Q: What surface does the binder cover? The target is a DUF937 domain-containing protein from Nocardia, and the binder is an 83-residue minibinder.
Target sequence: MTSFDDLLSQVPITQIAGRLGIDQRTATTAVQTTLPTLLGGLQSNALRPEGAAALAGALADHGKLVEGAGAVDLDRIDTVEGAKIVDKVFGAEKPIVITALGETDGTGGNETIARLMPMLAPIVLAYLARQLGAGRHAGGVLTRLLRSRRTSTFGCPTSHNG
Starting binder: DDYFEKLSKAIEDIARRQFSLWDDNGDDDEAEKFAKIFLELGRERGKVKNARELREILKKKMDDTSNPKVKIFLVLLIMAFRP

A model of the two together, with the target as the first chain:
Amino acid sequence: MTSFDDLLSQVPITQIAGRLGIDQRTATTAVQTTLPTLLGGLQSNALRPEGAAALAGALADHGKLVEGAGAVDLDRIDTVEGAKIVDKVFGAEKPIVITALGETDGTGGNETIARLMPMLAPIVLAYLARQLGAGRHAGGVLTRLLRSRRTSTFGCPTSHNG
Amino acid sequence: DDYFEKLSKAIEDIARRQFSLWDDNGDDDEAEKFAKIFLELGRERGKVKNARELREILKKKMDDTSNPKVKIFLVLLIMAFRP
């Protein structure tokens, strides 16, 4: 199991689909599209000293959410705090990111993405905090996670391309 | 001034990985194509002398594209150059 697949396994997709009122396929697509964007946003933000400091503070607050095997229980996620994390990561660019994700095929639209990001952000931070407890720095963990998503089979033809 | 060149390398790495994560077939060619475009934009440093000017160019390109994945990539670059 890759590091990204391990992170993806923490996401309670069935509970999210029910909470958002969308089908399982739409929820899966939205999560698979939004997680890499969240990781990318954290990485871009952490390239700046103030962003790195904010990430370190947020990680100190979220380490215990990811403790067991299997998906996090959605009812244990503080989506108010999740929304604050999303605001800190994306800042003024948040509306543009939400719109672009919502315009991506199969994600369920802007409102779905706007509600989804606060659910995912605490899971991502808790996962990163757990990895950092093993003596790694945030930039290296983010790089490893962003690199490790190699096995997605969604919509995969054997294009020889190009 | 090496500031732009250091960030151009980081931008290439972010772009390559971000588009690979979105790639439906697992192929890195799309991410590498976009990374080359942004490296070429960065190499026009005679027209771009600091992070503020680069952010303005990126914002204009974001307004001109209708491709959601390109928009997200441009946002990730803008975030990396924030003050």

A: A mostly helical surface. Oily target residues such as Phe4, Pro36, Ile96, Val97 and Leu101 sit beside small ones such as Gly40, Gly41 and Ala100. Glu93 and Glu103 add negative charge, and Arg48 and Arg150 lie in loops. The binder meets this surface mainly with its first and last helices. Both the structures and the effect of each substitution are inferred from a structure prediction model, not measured.

Q: Consider valine 75 to aspartate, arginine 82 to lysine and proline 83 to phenylalanine. In the starting design, binder Val75 packs against target Glu93, Ile96 and Val97. Arg82 pairs with Glu93 and hydrogen-bonds to the backbone of Phe90, though it sits near the like-charged Arg48. Pro83's backbone bonds to Arg48. Is this predicted to raise, lower or preserve binding to the target?

A: Lowers it, by a large predicted margin, so the baseline is unchanged. The model no longer settles on a pose it trusts, leaving no new contacts to read. Aspartate would place negative charge beside Glu93, a plausible problem, but the three substitutions can't be separated.

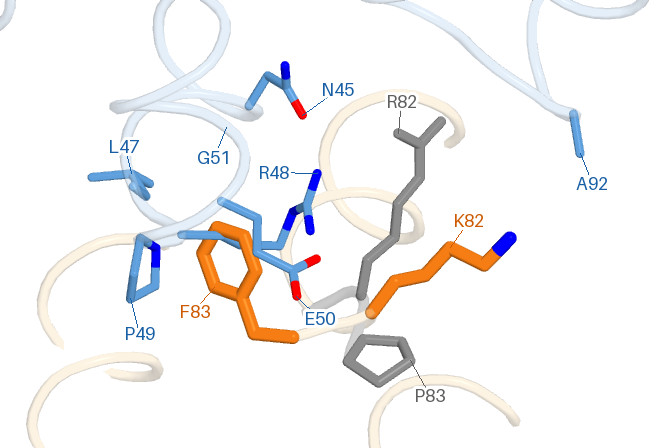
Arginine 82 to lysine and proline 83 to phenylalanine on the earlier pose, near target Asn45, Leu47 and Arg48; old side chains are gray, new ones orange and target residues blue. Here and below, any dashes link polar atoms that lie close in one sampled model; a bond that most other predictions lack is treated as absent in the text.

Q: Does isoleucine 72 to methionine with valine 75 to arginine help or hurt? Binder Ile72 packs on target Ala100 and Leu101, and Val75 still covers Glu93, Ile96 and Val97.

A: Hurts, and badly, in the prediction; the baseline stays. Again no reliable placement emerges. Arginine's charge might have suited Glu93, but its bulk may fit poorly where compact valine sat. Methionine's share is unknown.

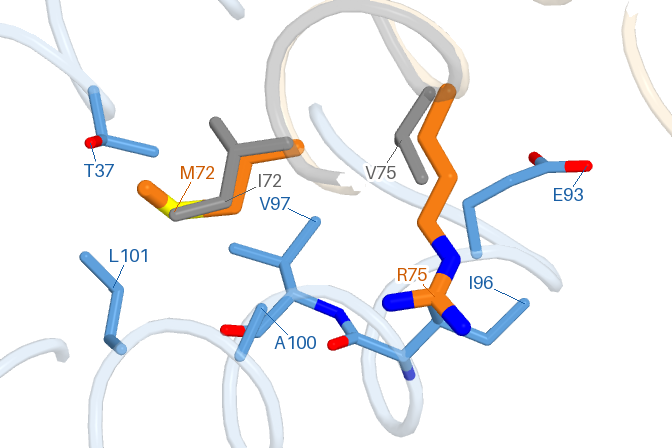
Valine 75 to arginine and isoleucine 72 to methionine on the earlier pose, near target Glu93, Ile96, Val97, Ala100 and Leu101.

Q: Next, isoleucine 14 to leucine, serine 20 to alanine and lysine 69 to leucine. Ile14 grazes target Ser44, Ser20 grazes Arg149, and Lys69 has no lasting contact. Does this variant hold on to the target more tightly?

A: Seemingly yes, and by a large predicted margin: all three substitutions carry forward as the new baseline. Their own contacts stay slight, with Leu14 near Gln43, Leu69 near Thr33 and Thr104, and Ala20 free. The larger change is a shifted pose in which binder Trp22 packs on Thr33 and hydrogen-bonds to its backbone and to Thr37. The contacts don't show which substitution causes the shift.

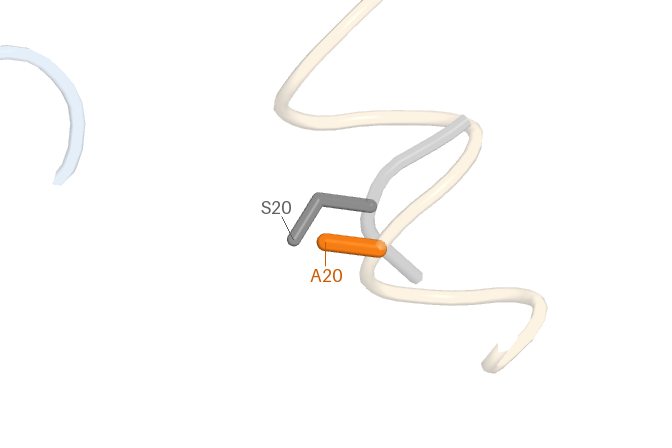
Serine 20 to alanine on the binder, with no target residue close enough to be drawn.

Q: Consider leucine 21 to isoleucine, alone. In the baseline, binder Leu21 packs on target Phe4 and Pro36. Is it predicted to raise, lower or preserve binding?

A: Lowers it, by a large predicted margin; leucine stays. The pose shifts, Ile21 finds no lasting contact, and Trp22 loses its hold on Thr33 and Pro36. Arg82 regains its bond to Phe90's backbone, evidently too little to compensate. Both side chains are oily and equal in size, so the likely issue is shape.

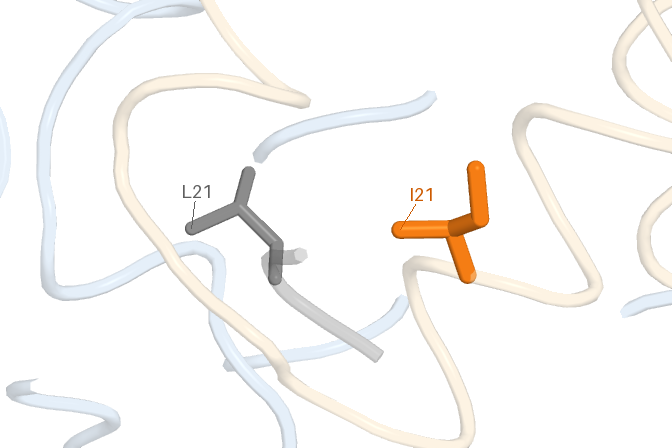
Leucine 21 to isoleucine, with the old binder laid onto the new pose and no target residue close enough to be drawn.

Q: Does glutamine 18 to leucine, with leucine 21 to proline and isoleucine 72 to lysine, help or hurt? Gln18's side chain hydrogen-bonds to the backbone of target Pro36. Leu21 packs on Phe4 and Pro36, and Ile72 on Ala100 and Leu101.

A: Hurts, severely, by the model's reckoning; the baseline holds. It offers no dependable pose. Proline tends to disrupt a helix, leucine can't replace glutamine's hydrogen bond, and lysine brings charge to an oily spot. Any of these could contribute.

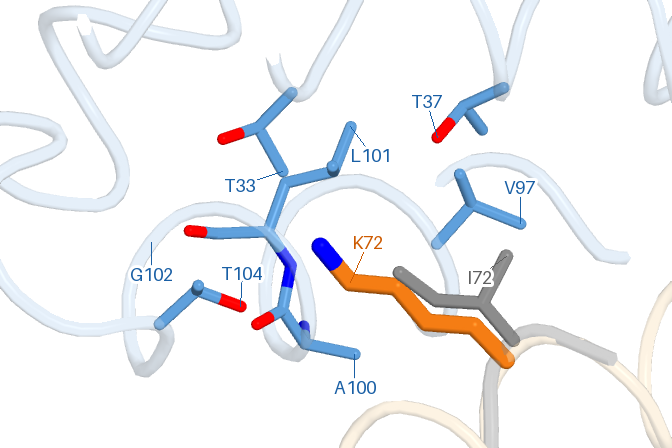
Isoleucine 72 to lysine on the earlier pose, near target Thr37, Val97, Ala100 and Leu101.

Q: Valine 75 to threonine, alone, replaces a side chain resting on target Glu93, Ile96 and Val97. Does the variant hold on to the target more tightly?

A: Seemingly yes; the predicted gain is plain, and threonine 75 joins the baseline. Thr75 keeps Glu93 and Val97 but gives up Ile96, while neighboring Met79 trades Val89 for Glu93. Threonine is about valine's size yet more polar, which may suit a site bordered by both an acid and oily residues.

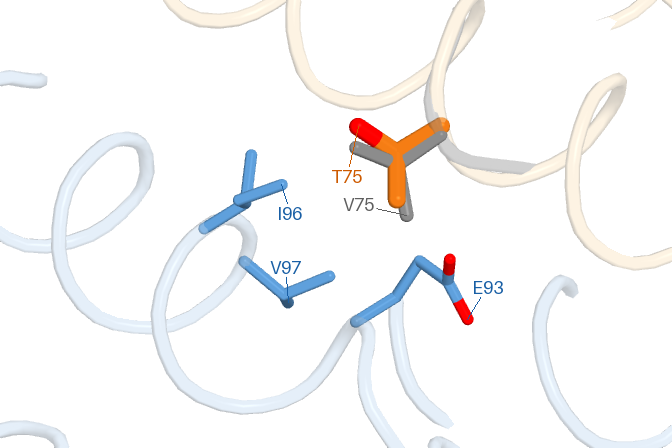
Valine 75 to threonine on the binder, near target Glu93, Ile96 and Val97.

Q: Consider leucine 21 to phenylalanine with proline 68 to arginine. Leu21 now packs on target Phe4, Pro36, Leu146 and Arg149, and Pro68 on Ala100, Glu103 and Thr104. Is binding predicted to rise, fall or hold?

A: It falls, by a large predicted margin, so neither is kept. No pose earns the model's confidence. Both new side chains are bulkier, so crowding is a reasonable guess, even though arginine could in principle have paired with Glu103.

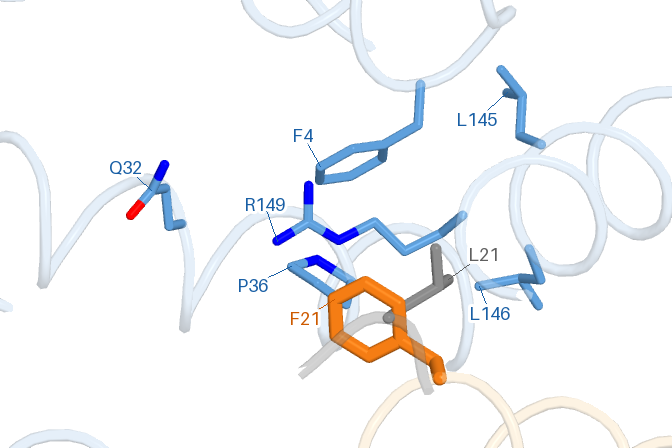
Leucine 21 to phenylalanine on the binder, near target Phe4, Pro36, Leu146 and Arg149.

Q: Does glutamine 18 to leucine, with methionine 79 to tyrosine and arginine 82 to isoleucine, help or hurt? Gln18 bonds to Pro36's backbone, Met79 packs on target Gly41, Ser44, Phe90 and Glu93, and Arg82 forms a salt bridge with Glu93 close to Arg48.

A: Hurts, heavily, in the prediction; the baseline remains. The binder's placement becomes uncertain. Leucine and isoleucine can't make the polar contacts of the residues they replace, a likely cost, though tyrosine's part can't be isolated.

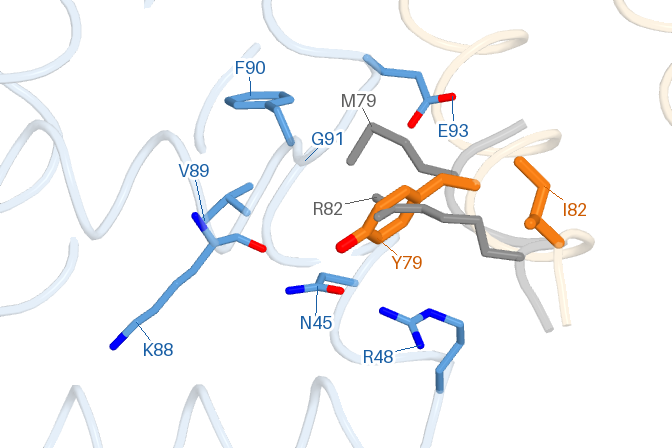
Methionine 79 to tyrosine and arginine 82 to isoleucine on the earlier pose, near target Arg48, Phe90 and Glu93.

Q: Valine 48 to isoleucine comes with methionine 62 to arginine. The binder's Val48 touches nothing on the target, and Met62 only brushes Ile96. Does this variant hold on more tightly?

A: Seemingly not; its predicted grip loosens, and the baseline stays. Yet Arg62 forms a salt bridge with target Glu93 and packs on Ile96, and Pro83's backbone bonds to Arg48. Ile48 still touches nothing. These added contacts don't explain the loss.

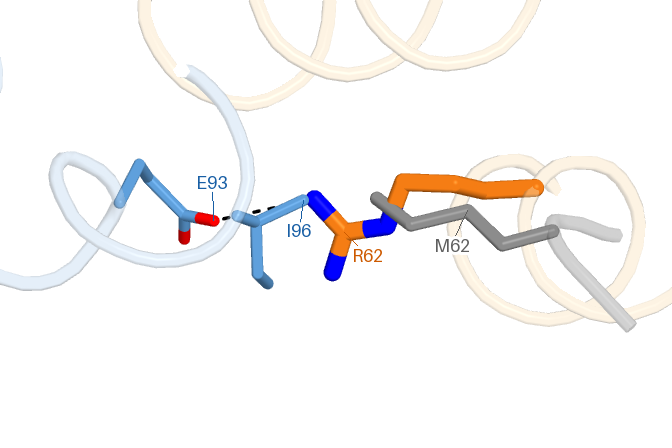
Methionine 62 to arginine on the binder, near target Glu93 and Ile96.

Q: Consider glutamine 18 to isoleucine, proline 68 to phenylalanine and isoleucine 72 to methionine. The old residues hold Pro36's backbone, the Ala100, Glu103 and Thr104 patch, and Ala100 with Leu101, respectively. Is this predicted to raise, lower or preserve binding?

A: Lowers it, by a large predicted margin; none is adopted. The model can't place this binder with confidence. Isoleucine can't supply glutamine's side-chain hydrogen bond, one probable cost among three changes.

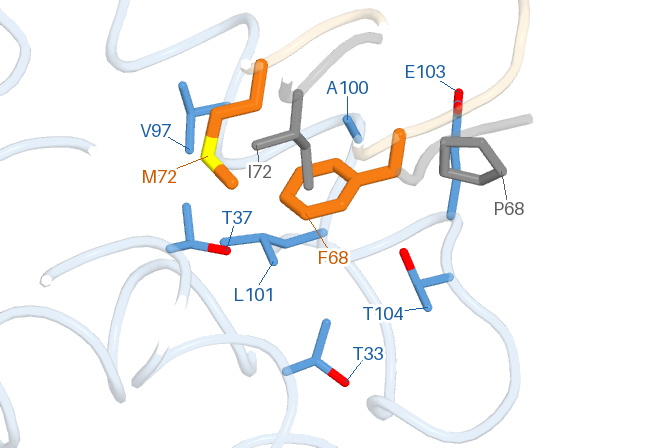
Proline 68 to phenylalanine and isoleucine 72 to methionine on the earlier pose, near target Ala100, Leu101, Glu103 and Thr104.

Q: Does methionine 62 to arginine, with aspartate 63 to lysine and isoleucine 72 to valine, help or hurt? Met62 brushes target Ile96, Asp63 touches nothing, and Ile72 packs on Ala100 and Leu101.

A: Neither; predicted binding is about the same, and the baseline is kept. Arg62 again pairs with Glu93 and packs on Ile96, while Lys63 stays free. Val72 keeps Leu101 and meets Thr37 instead of Ala100. Valine is a slightly smaller oily residue, which may be why the site tolerates it.

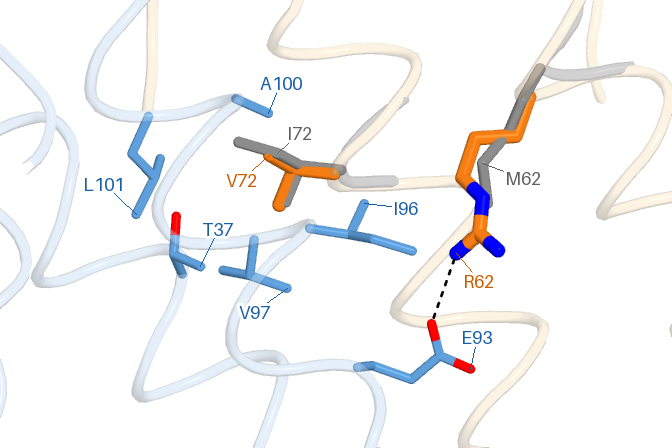
Isoleucine 72 to valine and methionine 62 to arginine, with the old binder laid onto the new pose, near target Thr37, Glu93, Ala100 and Leu101.

Q: Now methionine 62 to arginine by itself, again replacing a light touch on target Ile96. Does the variant hold on to the target more tightly?

A: Seemingly not; its predicted grip stays similar, and methionine remains in the baseline. The salt bridge with Glu93 and the packing on Ile96 return. The pose shifts, Arg82 bonds to Asn45, and Pro83's backbone bonds to Arg48. Since Glu93 already pairs with Arg82, a second positive partner may add little. This also makes arginine 62 an unlikely sole cause of the earlier loss alongside isoleucine 48.

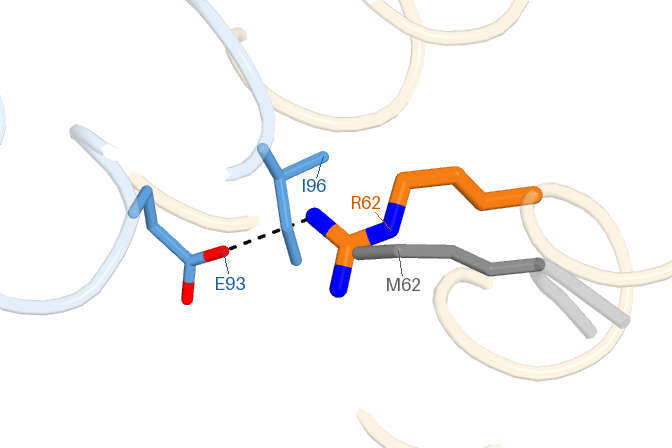
Methionine 62 to arginine as a single substitution, near target Glu93 and Ile96.

Q: Consider aspartate 24 to tyrosine with aspartate 27 to phenylalanine. Asp24 has no steady target contact, and Asp27 grazes Arg150. Is binding predicted to rise, fall or hold?

A: It rises, plainly, in the prediction, and both aromatics enter the baseline. Tyr24 and Phe27 each just reach target Arg150. Such slight contacts don't account for the gain, and the pair can't be split.

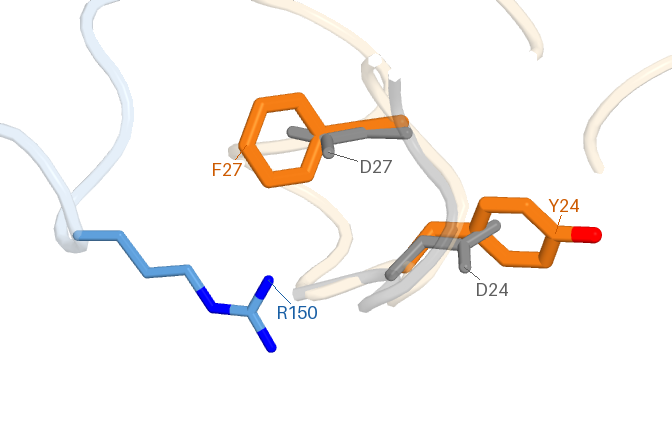
Aspartate 27 to phenylalanine and aspartate 24 to tyrosine on the binder, near target Arg150.

Q: Does glutamine 18 to phenylalanine with proline 68 to histidine help or hurt? Gln18 bonds to Pro36's backbone, and Pro68 packs on target Ala100, Glu103 and Thr104.

A: Hurts, by a large predicted margin; the baseline stands. Phe18 packs on target Phe4, Leu7, Leu35, Pro36 and Leu39, and His68 bonds to Glu103's backbone. But the pose shifts: Leu21 leaves Pro36, and Trp22 loses its hydrogen bonds to Thr33 and Thr37. The added oily contact apparently doesn't repay those losses.

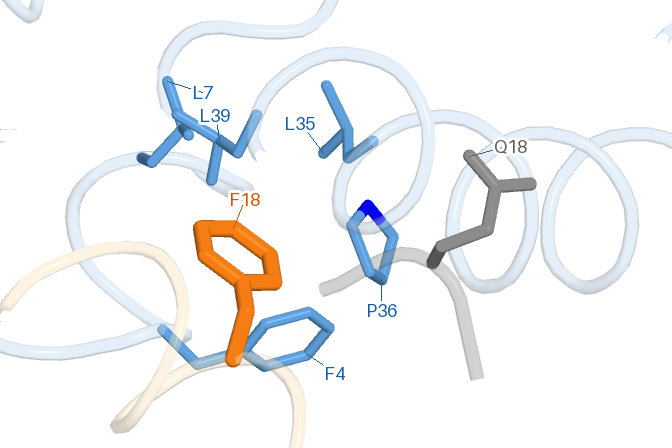
Glutamine 18 to phenylalanine, with the old binder laid onto the new pose, near target Phe4, Leu7, Leu35, Pro36 and Leu39.

Q: Glutamine 18 to alanine comes with leucine 69 to glutamate and alanine 80 to tyrosine. Gln18 holds Pro36's backbone, Leu69 grazes target Thr33 and Thr104, and Ala80 packs on Ser44. Does this variant hold on more tightly?

A: Seemingly not; its predicted grip loosens, and nothing is adopted. Ala18 packs on Phe4 and Pro36, Glu69 only grazes Thr104, and Tyr80 moves to Leu47. The pose shifts, again costing Leu21 its Pro36 contact and Trp22 both hydrogen bonds. Alanine can't restore glutamine's side-chain bond, a likely part of the cost.

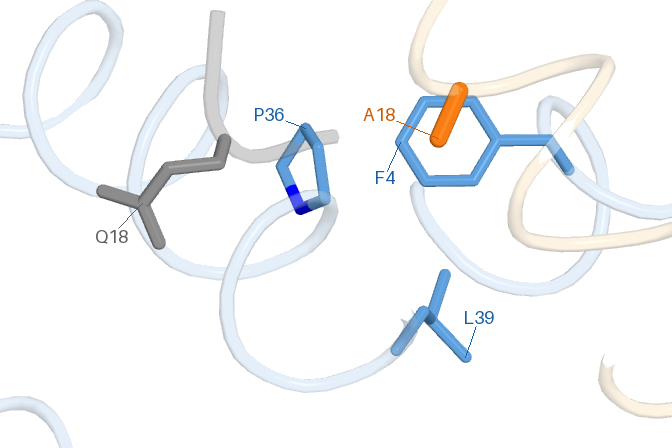
Glutamine 18 to alanine, with the old binder laid onto the new pose, near target Phe4, Pro36 and Leu39.

Q: Which design is best overall, and what does this target want from a binder?

A: The best is the baseline completed by tyrosine 24 and phenylalanine 27. It also carries leucine 14, alanine 20, leucine 69 and threonine 75, and is predicted to bind far better than the start.
Final binder: DDYFEKLSKAIEDLARRQFALWDYNGFDDEAEKFAKIFLELGRERGKVKNARELREILKKKMDDTSNPLVKIFLTLLIMAFRP

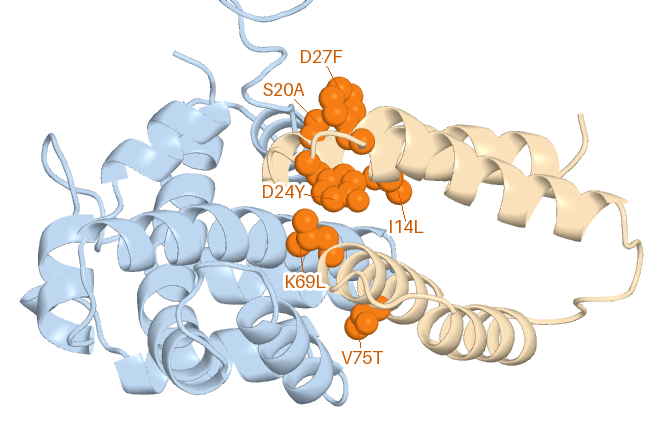
The whole final complex, with the target pale blue, the binder pale orange and the side chains that differ from the start shown as orange spheres.

On the first helix, the predictions favor glutamine 18 for Pro36's backbone, leucine 21 for the oily patch around Phe4, Pro36 and Leu146, and tryptophan 22 for Thr33, Pro36 and Thr37. Isoleucine fails at 21 even alone. Every replacement at 18 loses, though always in company.

On the last helix, they favor compact residues: proline 68 by Ala100 and Glu103, isoleucine 72 by Ala100 and Leu101, and threonine 75 by Glu93 and Val97. Valine at 72 appears tolerable. Bulky or charged replacements here are best avoided, with some doubt, since they were tried only in combinations. Methionine 79 suits the pocket around Gly41, Ser44 and Phe90, and arginine 82 answers Glu93. Adding arginine at 62 brings no predicted gain, so a new salt bridge alone is a poor reason to expect tighter binding.